# Editing a nanobody against a Campylobacterota nucleotidyltransferase domain

The target is a polymerase beta nucleotidyltransferase domain-containing protein from Campylobacterota, possibly one domain of a longer chain. The site spans parts of its strands, helices and loops, mixing charged and hydrophobic side chains.

Target sequence: MRLQRSEIDIIKSTLHEIIDDAKIFLFGSRTDDTKKGGDIDLFVQTRKSITLKDELKILSRMELRGIGRKIDLIIQTPQTPPQKLFETILKEGILL

Starting nanobody (VHH): EVQLVESGGGLVQAGGSLRLSCVASGITSIFILMAWYRQPPGNERDWVATISRYGIDYADSVKGRFTVSRDNAKNTLYLQMNSLEPEDTATYYCWDHLHRIWGQGTLVTVSS

Structure prediction before any mutation:
């Protein structure tokens, strides 16, 4: 999956407005070649508590600022239940 | 308003099985990331399993014996527990990460 520079800039600036310590990873490095998925899969690591309202605000701002593709956003906080995928993303995801 | 209610706990002999349910009410809504935890008597709450659209993961101590599933039409998360052992005795809780809420818990007691 490839992001345009403008998309990267929007994603980083928008996330950092609400989650100033965000570490932002792009994942979903392999989409099924038989499916045309345009979704942007983002994994955000933070030490801050993030509410549903914050999450929706982030997504809404990204769309308003020009992200035309669907965004799947996972935010890992200290309270996030473990999942194997998160370890893989932290090791192999693309840090933005 | 979102509420989680666990049920299905009880007394079972070692080697037995139980199926727990976690019913979400007050939502029409999104099971983006859910988890099962358990708290053995006198101990901290331990992670059991996570389910999201990216898959299901289990703690090593329950892998192969416990299975998580969900029924989105019923807003219900299930935990199928097989080959139960006395160390599985605990109060079991479900967690909705999106809403940051716990259920009230359901007690499972496994006798030897």
């Amino acid at each position: 999956m490839r992001l345009q520079r403008s998309e990267i800039d929007i994603i980083k600036s928008t996330l950092h407005e609400i989650i100033d310590d965000a570490k932002i990873f792009l994942f979903g490095s392999r989409t099924d070649d038989t499916k045309k998925g345009g979704d942007i899969d983002l994994f955000v690591q933070t030490r801050k508590s993030i509410t549903l309202k914050d999450e929706l605000k982030i997504l809404s701002r990204m769309e308003l600022r020009g992200i035309g593709r669907k965004i799947d956003l996972i935010i890992q906080t200290p309270q996030t239940p473990p999942q194997k995928l998160f370890e893989t993303i932290l090791k192999e995801g693309i840090l933005l | 308003e979102v509420q989680l209610v666990e049920s299905g706990g009880g007394l079972v002999q070692a080697g037995g099985s139980l199926r727990l349910s976690c019913v979400a009410s007050g939502i029409t809504s999104i099971f983006i990331l859910m988890a099962w935890y358990r708290q053995p008597p006198g101990n901290e709450r331990d992670w059991v399993a996570t389910i999201s659209r990216y898959g299901i993961d289990y703690a090593d101590s329950v892998k192969g014996r416990f299975t998580v599933s969900r029924d989105n039409a019923k807003n219900t998360l299930y935990l199928q527990m097989n080959s139960l052992e006395p160390e599985d005795t605990a109060t079991y809780y479900c967690w909705d990460h999106l809403h940051r809420i716990w259920g009230q818990g359901t007690l499972v007691t496994v006798s030897s």

Numbering is sequential along each chain, with no antibody scheme. Nothing here is measured: all structures and binding effects are computational predictions. Each mutant is built on and compared with the template, meaning the best design so far.

## Mutant 1: S52D and R100G

The binder's S52, in CDR2, hydrogen-bonds to target Q83, and its R100, in CDR3, to the backbone of target I50. With both edits present, predicted binding appears greatly diminished. No reliable pose emerges. Adding a charge at 52 or removing the arginine could each disturb a hydrogen bond, but their effects can't be separated.

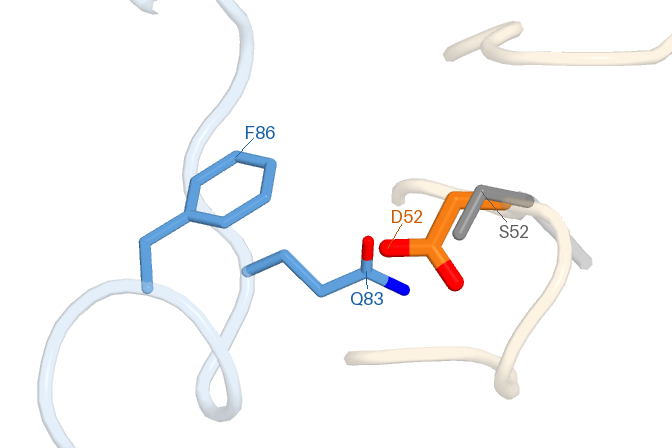
S52D overlaid on the template's pose near target Q83 and F86, with the old side chain gray, the new one orange and target residues blue. Only one of the repeated predictions is pictured each time, with dashes for its possible hydrogen bonds; the description keeps to bonds found in a majority of the models.

## Mutant 2: Y54R

In CDR2, Y54 rests against the target's F27, I74 and L85. The prediction classes Y54R as strongly affinity-reducing. The binder has no convincing placement, plausibly because a flexible, charged side chain is a poor substitute for a ring on this hydrophobic patch.

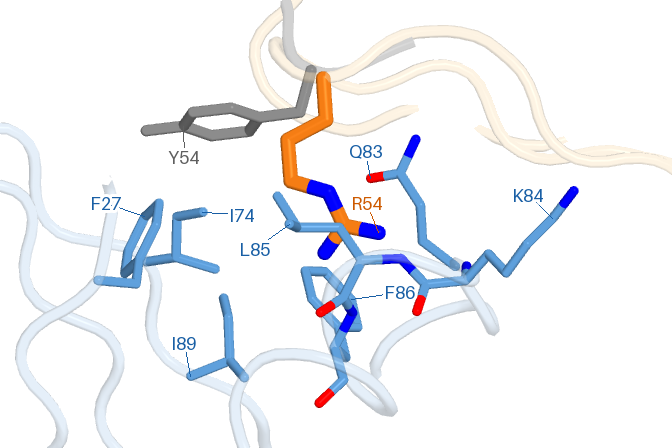
Y54R overlaid on the template's pose, near target F27, I74 and L85.

## Mutant 3: R53Y and D57N

Both sit in CDR2. R53 forms a salt bridge with target D72, while D57 lies against target Q83 and K84 and hydrogen-bonds to the K84 backbone. After these edits, the binder is expected to show a large loss in affinity. Its pose is uncertain. Losing the salt bridge may matter, though neither edit is isolated.

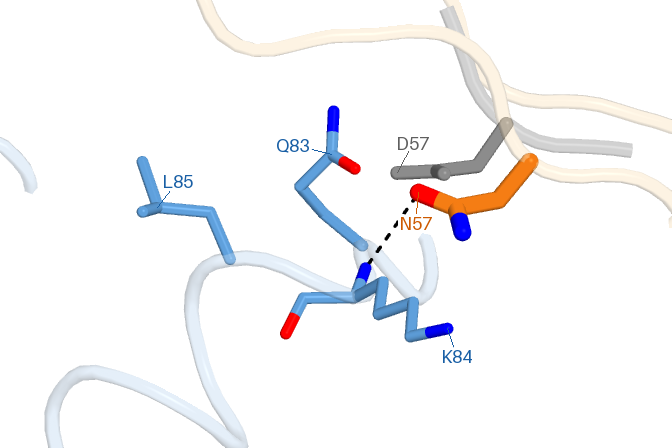
D57N beside target Q83, K84 and L85.

## Mutant 4: A35F

The binder's small A35, at the end of CDR1, touches target P81. Modelled binding after A35F is much weaker. There is no dependable pose to inspect, but a phenyl ring may need more room than this spot offers.

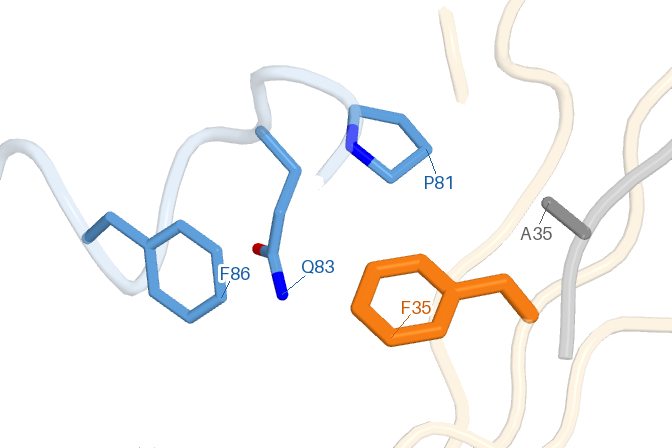
A35F near target P81, Q83 and F86.

## Mutant 5: S52T

This edit keeps a hydroxyl where S52 hydrogen-bonds to target Q83, and adds a methyl group. The prediction is that S52T likely makes a looser binder than the template. The complex can't be placed with confidence. Position 52 may be sensitive to shape as well as to hydrogen bonding.

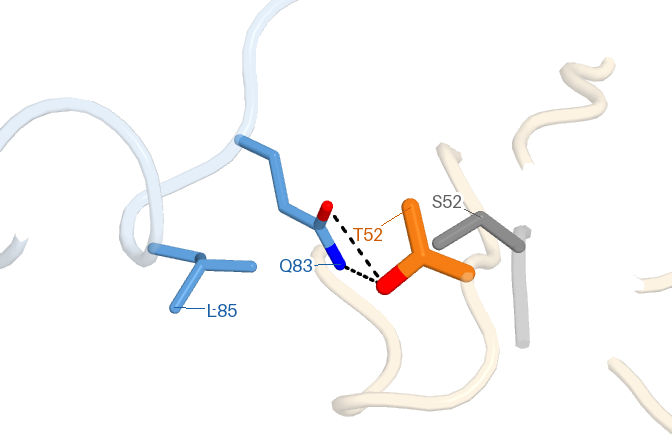
S52T near target Q83 and L85.

## Mutant 6: T50F and R100A

T50, in CDR2, contacts target P81 and Q83 and hydrogen-bonds to the P82 backbone. Binder R100 bonds to the backbone of target I50. In the presence of both edits, computed binding appears sharply diminished. No trustworthy pose results. Both side chains lose their polar groups and phenylalanine adds bulk, so several causes are possible.

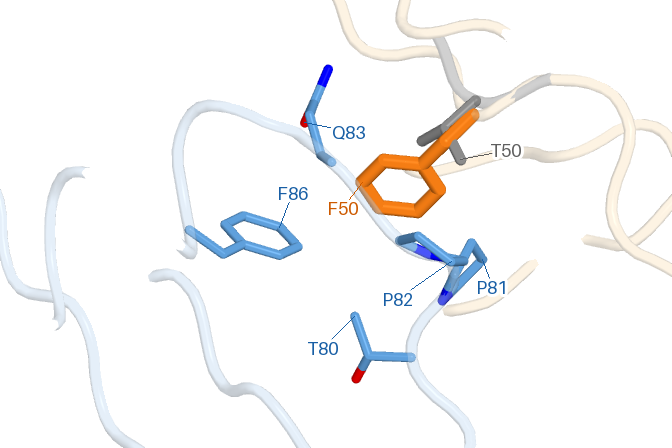
T50F overlaid on the template's pose, near target P81, P82 and Q83.

## Mutant 7: D57W

D57 sits against target Q83 and K84, hydrogen-bonded to the latter's backbone. D57W is predicted to be strongly affinity-enhancing, and it becomes the template.

W57 lies against target K84 and L85, and the whole pose shifts. Binder L33 reaches target I74, and framework Y37 hydrogen-bonds to the backbone of target P81 and P82. Binder L33 and A35 leave P81, and W47 leaves P82. The gain could come from the ring, the removal of aspartate or the new seating.

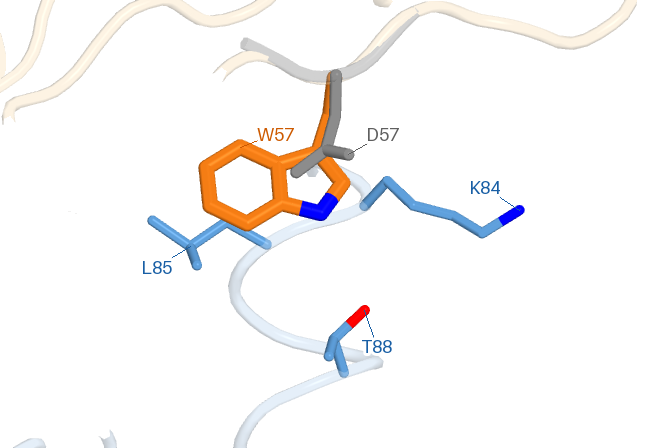
D57W near target K84, L85 and T88, with the old binder overlaid on the new pose.

## Mutant 8: L33M and S52A

In the shifted pose, L33 of CDR1 contacts target I74 and L85, which binder S52 only grazes. After these edits, the binder is predicted to lose a great deal of affinity.

M33 keeps leucine's partners and adds target F86, while A52 makes no lasting contact. Binder R53 also settles against target D39, and D60 pairs with target K84. These contacts don't explain the loss.

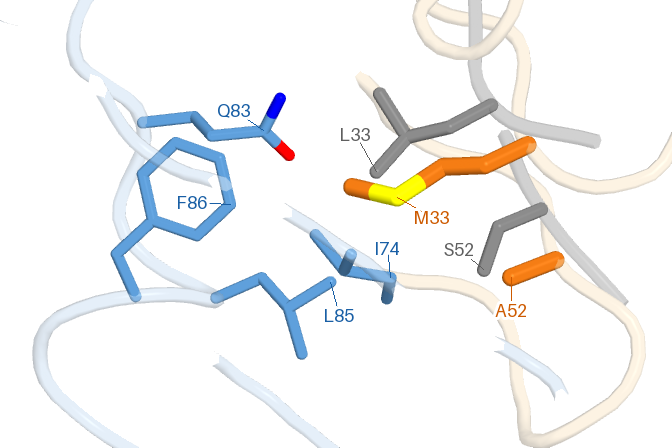
L33M and S52A near target I74, Q83, L85 and F86.

## Mutant 9: R53H and R100V

R53 now forms salt bridges with target D39, D41 and D72, close to the like-charged K70. R100 pairs with target E55 and hydrogen-bonds to the I75 backbone. Predicted binding after these edits is much weaker.

H53 only brushes the aspartates, and V100 has no stable partner. In CDR3, H97 loses its bond to the target's I75 backbone and L98 leaves target L52. Removing positive charge from both acidic areas probably hurts, in unknown shares.

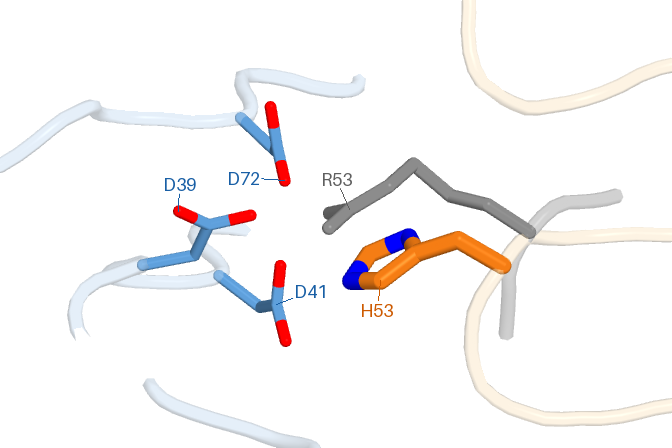
R53H near target D39, D41 and D72.

## Mutant 10: R53L and Y54H

R53 pairs with the target's aspartates, and Y54 covers target F27, D41, D72 and I74. By prediction, these edits likely leave the binder neither tighter nor looser, and the template stays.

The pose shifts. Both new residues make backbone hydrogen bonds to target D72, and H54 rests against it and K70. Binder Y37 and W47 gain hydrogen bonds to target Q83. The rearrangement may compensate for the lost salt bridges, so a charge at 53 seems dispensable in this pose.

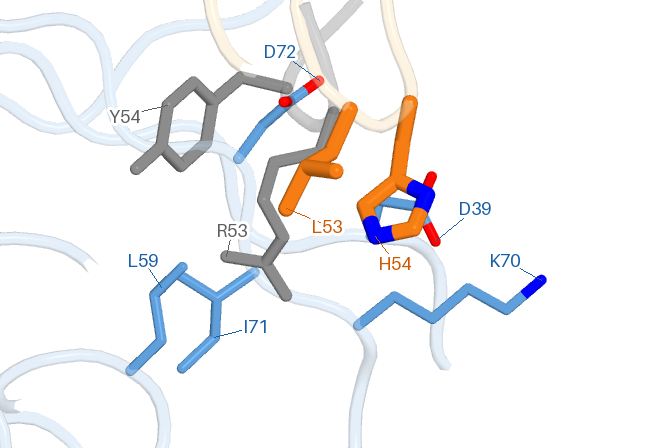
R53L and Y54H near target D39, K70 and D72, with the old binder overlaid on the new pose.

## Mutant 11: Y54W

The template's Y54 spans target F27, D41, D72 and I74. In the presence of Y54W, modelled binding appears enhanced, and the edit is carried forward.

W54 keeps those neighbours and adds a hydrogen bond to D41, while binder R53 loses its salt bridge there. Binder L33 moves from target I74 to Q83. Indole probably suits this mixed patch by offering a broad face to the hydrophobic residues and an NH to the carboxylate.

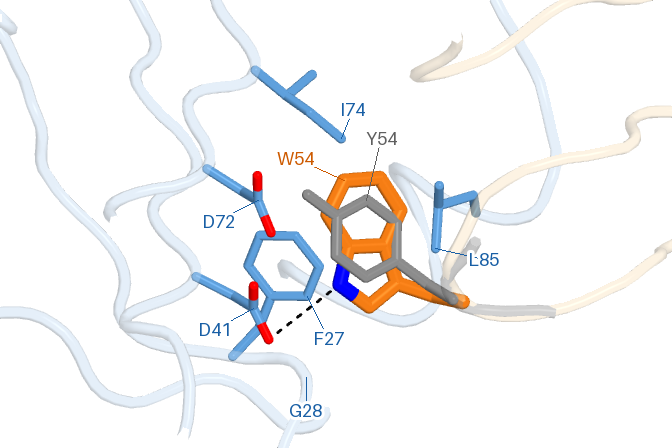
Y54W near target F27, D41, D72 and I74.

## Mutant 12: R53K and W57N

R53 pairs with target D39 and D72, and W57 lies against target K84 and L85. The combination is predicted to be affinity-enhancing and becomes the template.

K53 keeps the salt bridges and fits against D72, still near target K70. N57 hardly reaches K84 or L85, and binder I32 gains contact with target I74. Neither edit can be credited alone, but the tryptophan at 57 appears unnecessary in this setting.

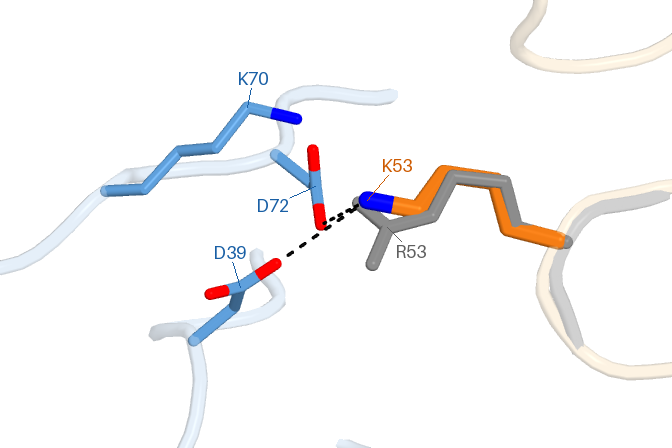
R53K near target D39, K70 and D72.

## Mutant 13: L98Y

L98, in CDR3, touches the target's helical L52. After L98Y, the binder is expected to show a loss in affinity.

Y98 still contacts L52. Binder R100 loses a hydrogen bond to target T80, although K53 gains a salt bridge with target D41. The larger ring may unsettle CDR3 without adding useful contact.

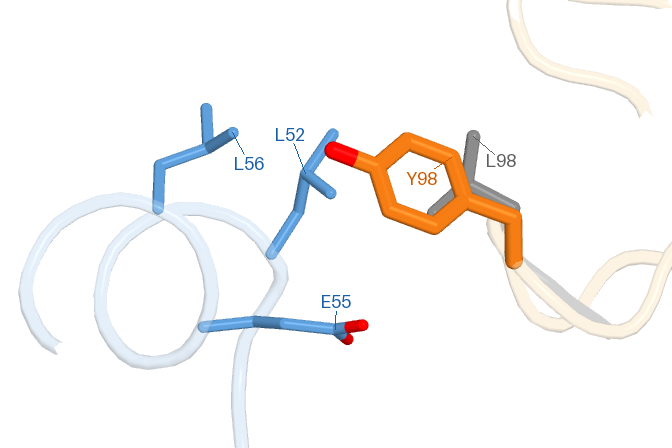
L98Y near target L52, E55 and L56.

## Mutant 14: H97Y

H97, in CDR3, rests on target I74 and hydrogen-bonds to the I75 backbone. Computed binding after H97Y is about the same, and the edit isn't kept.

Y97 preserves both interactions and also touches and hydrogen-bonds to target E55. Meanwhile, binder R100 loses its bonds to target I75 and T80. The gains and losses may cancel.

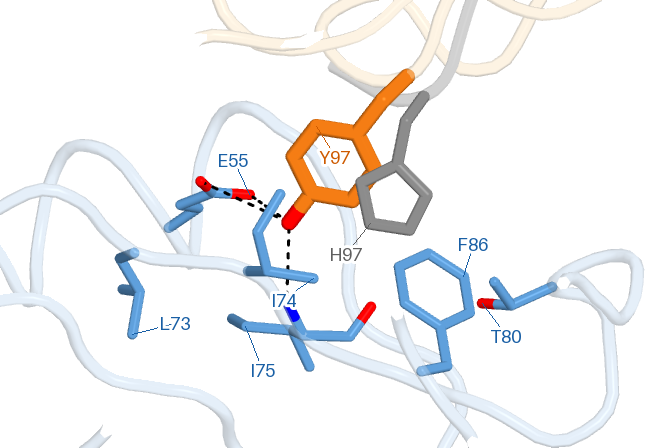
H97Y near target E55, I74, I75 and T80.

## Mutant 15: W54D

W54 covers target F27, D41, D72 and I74 and hydrogen-bonds to D41. The prediction is that W54D likely makes a far looser binder.

D54 finds no lasting partner. Binder I32 leaves target I74, and L33 trades target Q83 and F86 for I74. Aspartate gives up the aromatic surface and brings negative charge toward the target's own carboxylates, which probably explains the drop.

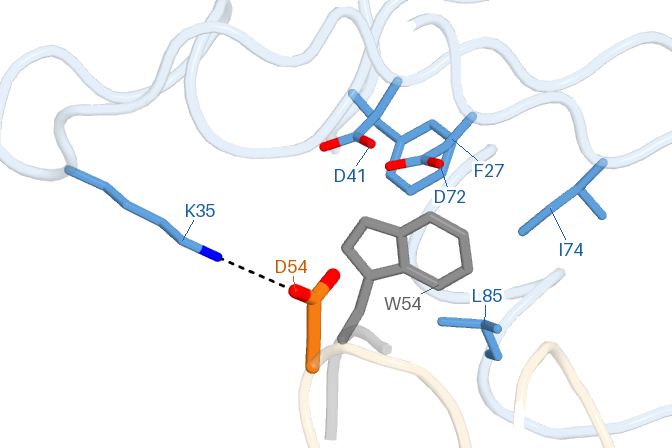
W54D near target F27, D41, D72 and I74.

## Mutant 16: I32Y and R100Y

I32, in CDR1, contacts target I74, and R100 hydrogen-bonds to target T80 and the I75 backbone. With both edits present, predicted binding appears greatly diminished.

Y32 only skims target L73 and I74. Y100 keeps the I75 bond and touches target T77, but loses the T80 bond. Binder L33 leaves target Q83 and F86. Disturbed CDR1 packing may contribute, though this mutant can't assign the loss.

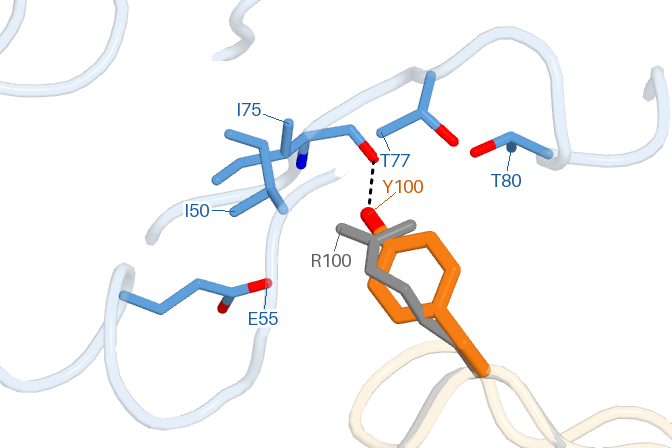
R100Y near target I75, T77 and T80.

## Mutant 17: I32Y

Here the only edit is at I32, the binder residue resting on target I74. I32Y is predicted to be strongly affinity-reducing.

The pose shifts, leaving Y32 in faint contact with target E55. Binder L33, A35 and W47 return to their starting partners, target P81 and P82, while Y37 loses its bond to the P81 backbone. Tyrosine seems too bulky for isoleucine's place, and this edit could account for the loss in mutant 16 as well.

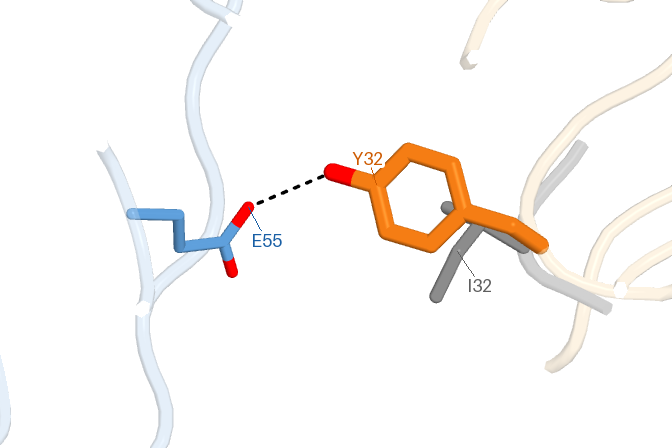
I32Y near target E55, with the old binder overlaid on the new pose.

## What the predictions favor

The best design is mutant 12, which differs from the start by R53K, Y54W and D57N. It is predicted to bind far better than the starting nanobody, with a confidently modelled interface.

Final sequence: EVQLVESGGGLVQAGGSLRLSCVASGITSIFILMAWYRQPPGNERDWVATISKWGINYADSVKGRFTVSRDNAKNTLYLQMNSLEPEDTATYYCWDHLHRIWGQGTLVTVSS

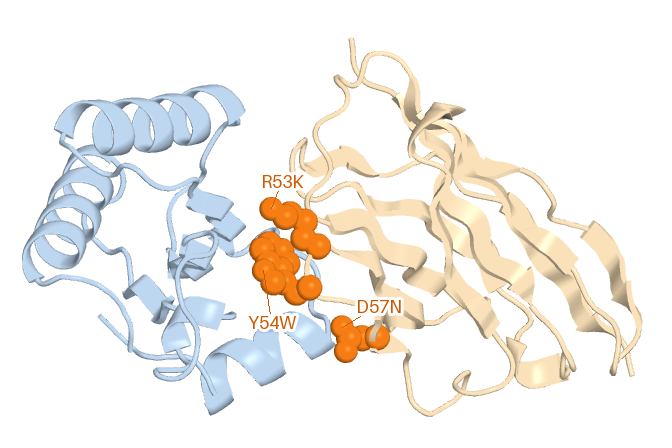
The final complex, with the target pale blue, the binder pale orange and side chains that differ from the start as orange spheres.

In CDR2, the predictions favor tryptophan at 54, covering target F27 and I74 while hydrogen-bonding to D41. A positive side chain at 53 suits target D39 and D72, although leucine with H54 holds level in another pose. Position 57 accepts tryptophan or, alongside K53 and W54, asparagine.

CDR1 favors aliphatic side chains, with I32 against target I74 and L33 against Q83 and F86. Binder Y37, W47, T50, W95 and W102 hold the target's P81 to K84 stretch through packing and hydrogen bonds. In CDR3, histidine or tyrosine at 97 meets target I74 and I75, and leucine at 98 suits target L52. Binder R100 bonds to target I75 and T80, but is never tested alone.

On the binder, the predictions argue against arginine or aspartate at 54, tyrosine at 32 or 98, and, at least in the starting pose, phenylalanine at 35. Every mutant that replaces S52 also fares worse, though only threonine is tested on its own.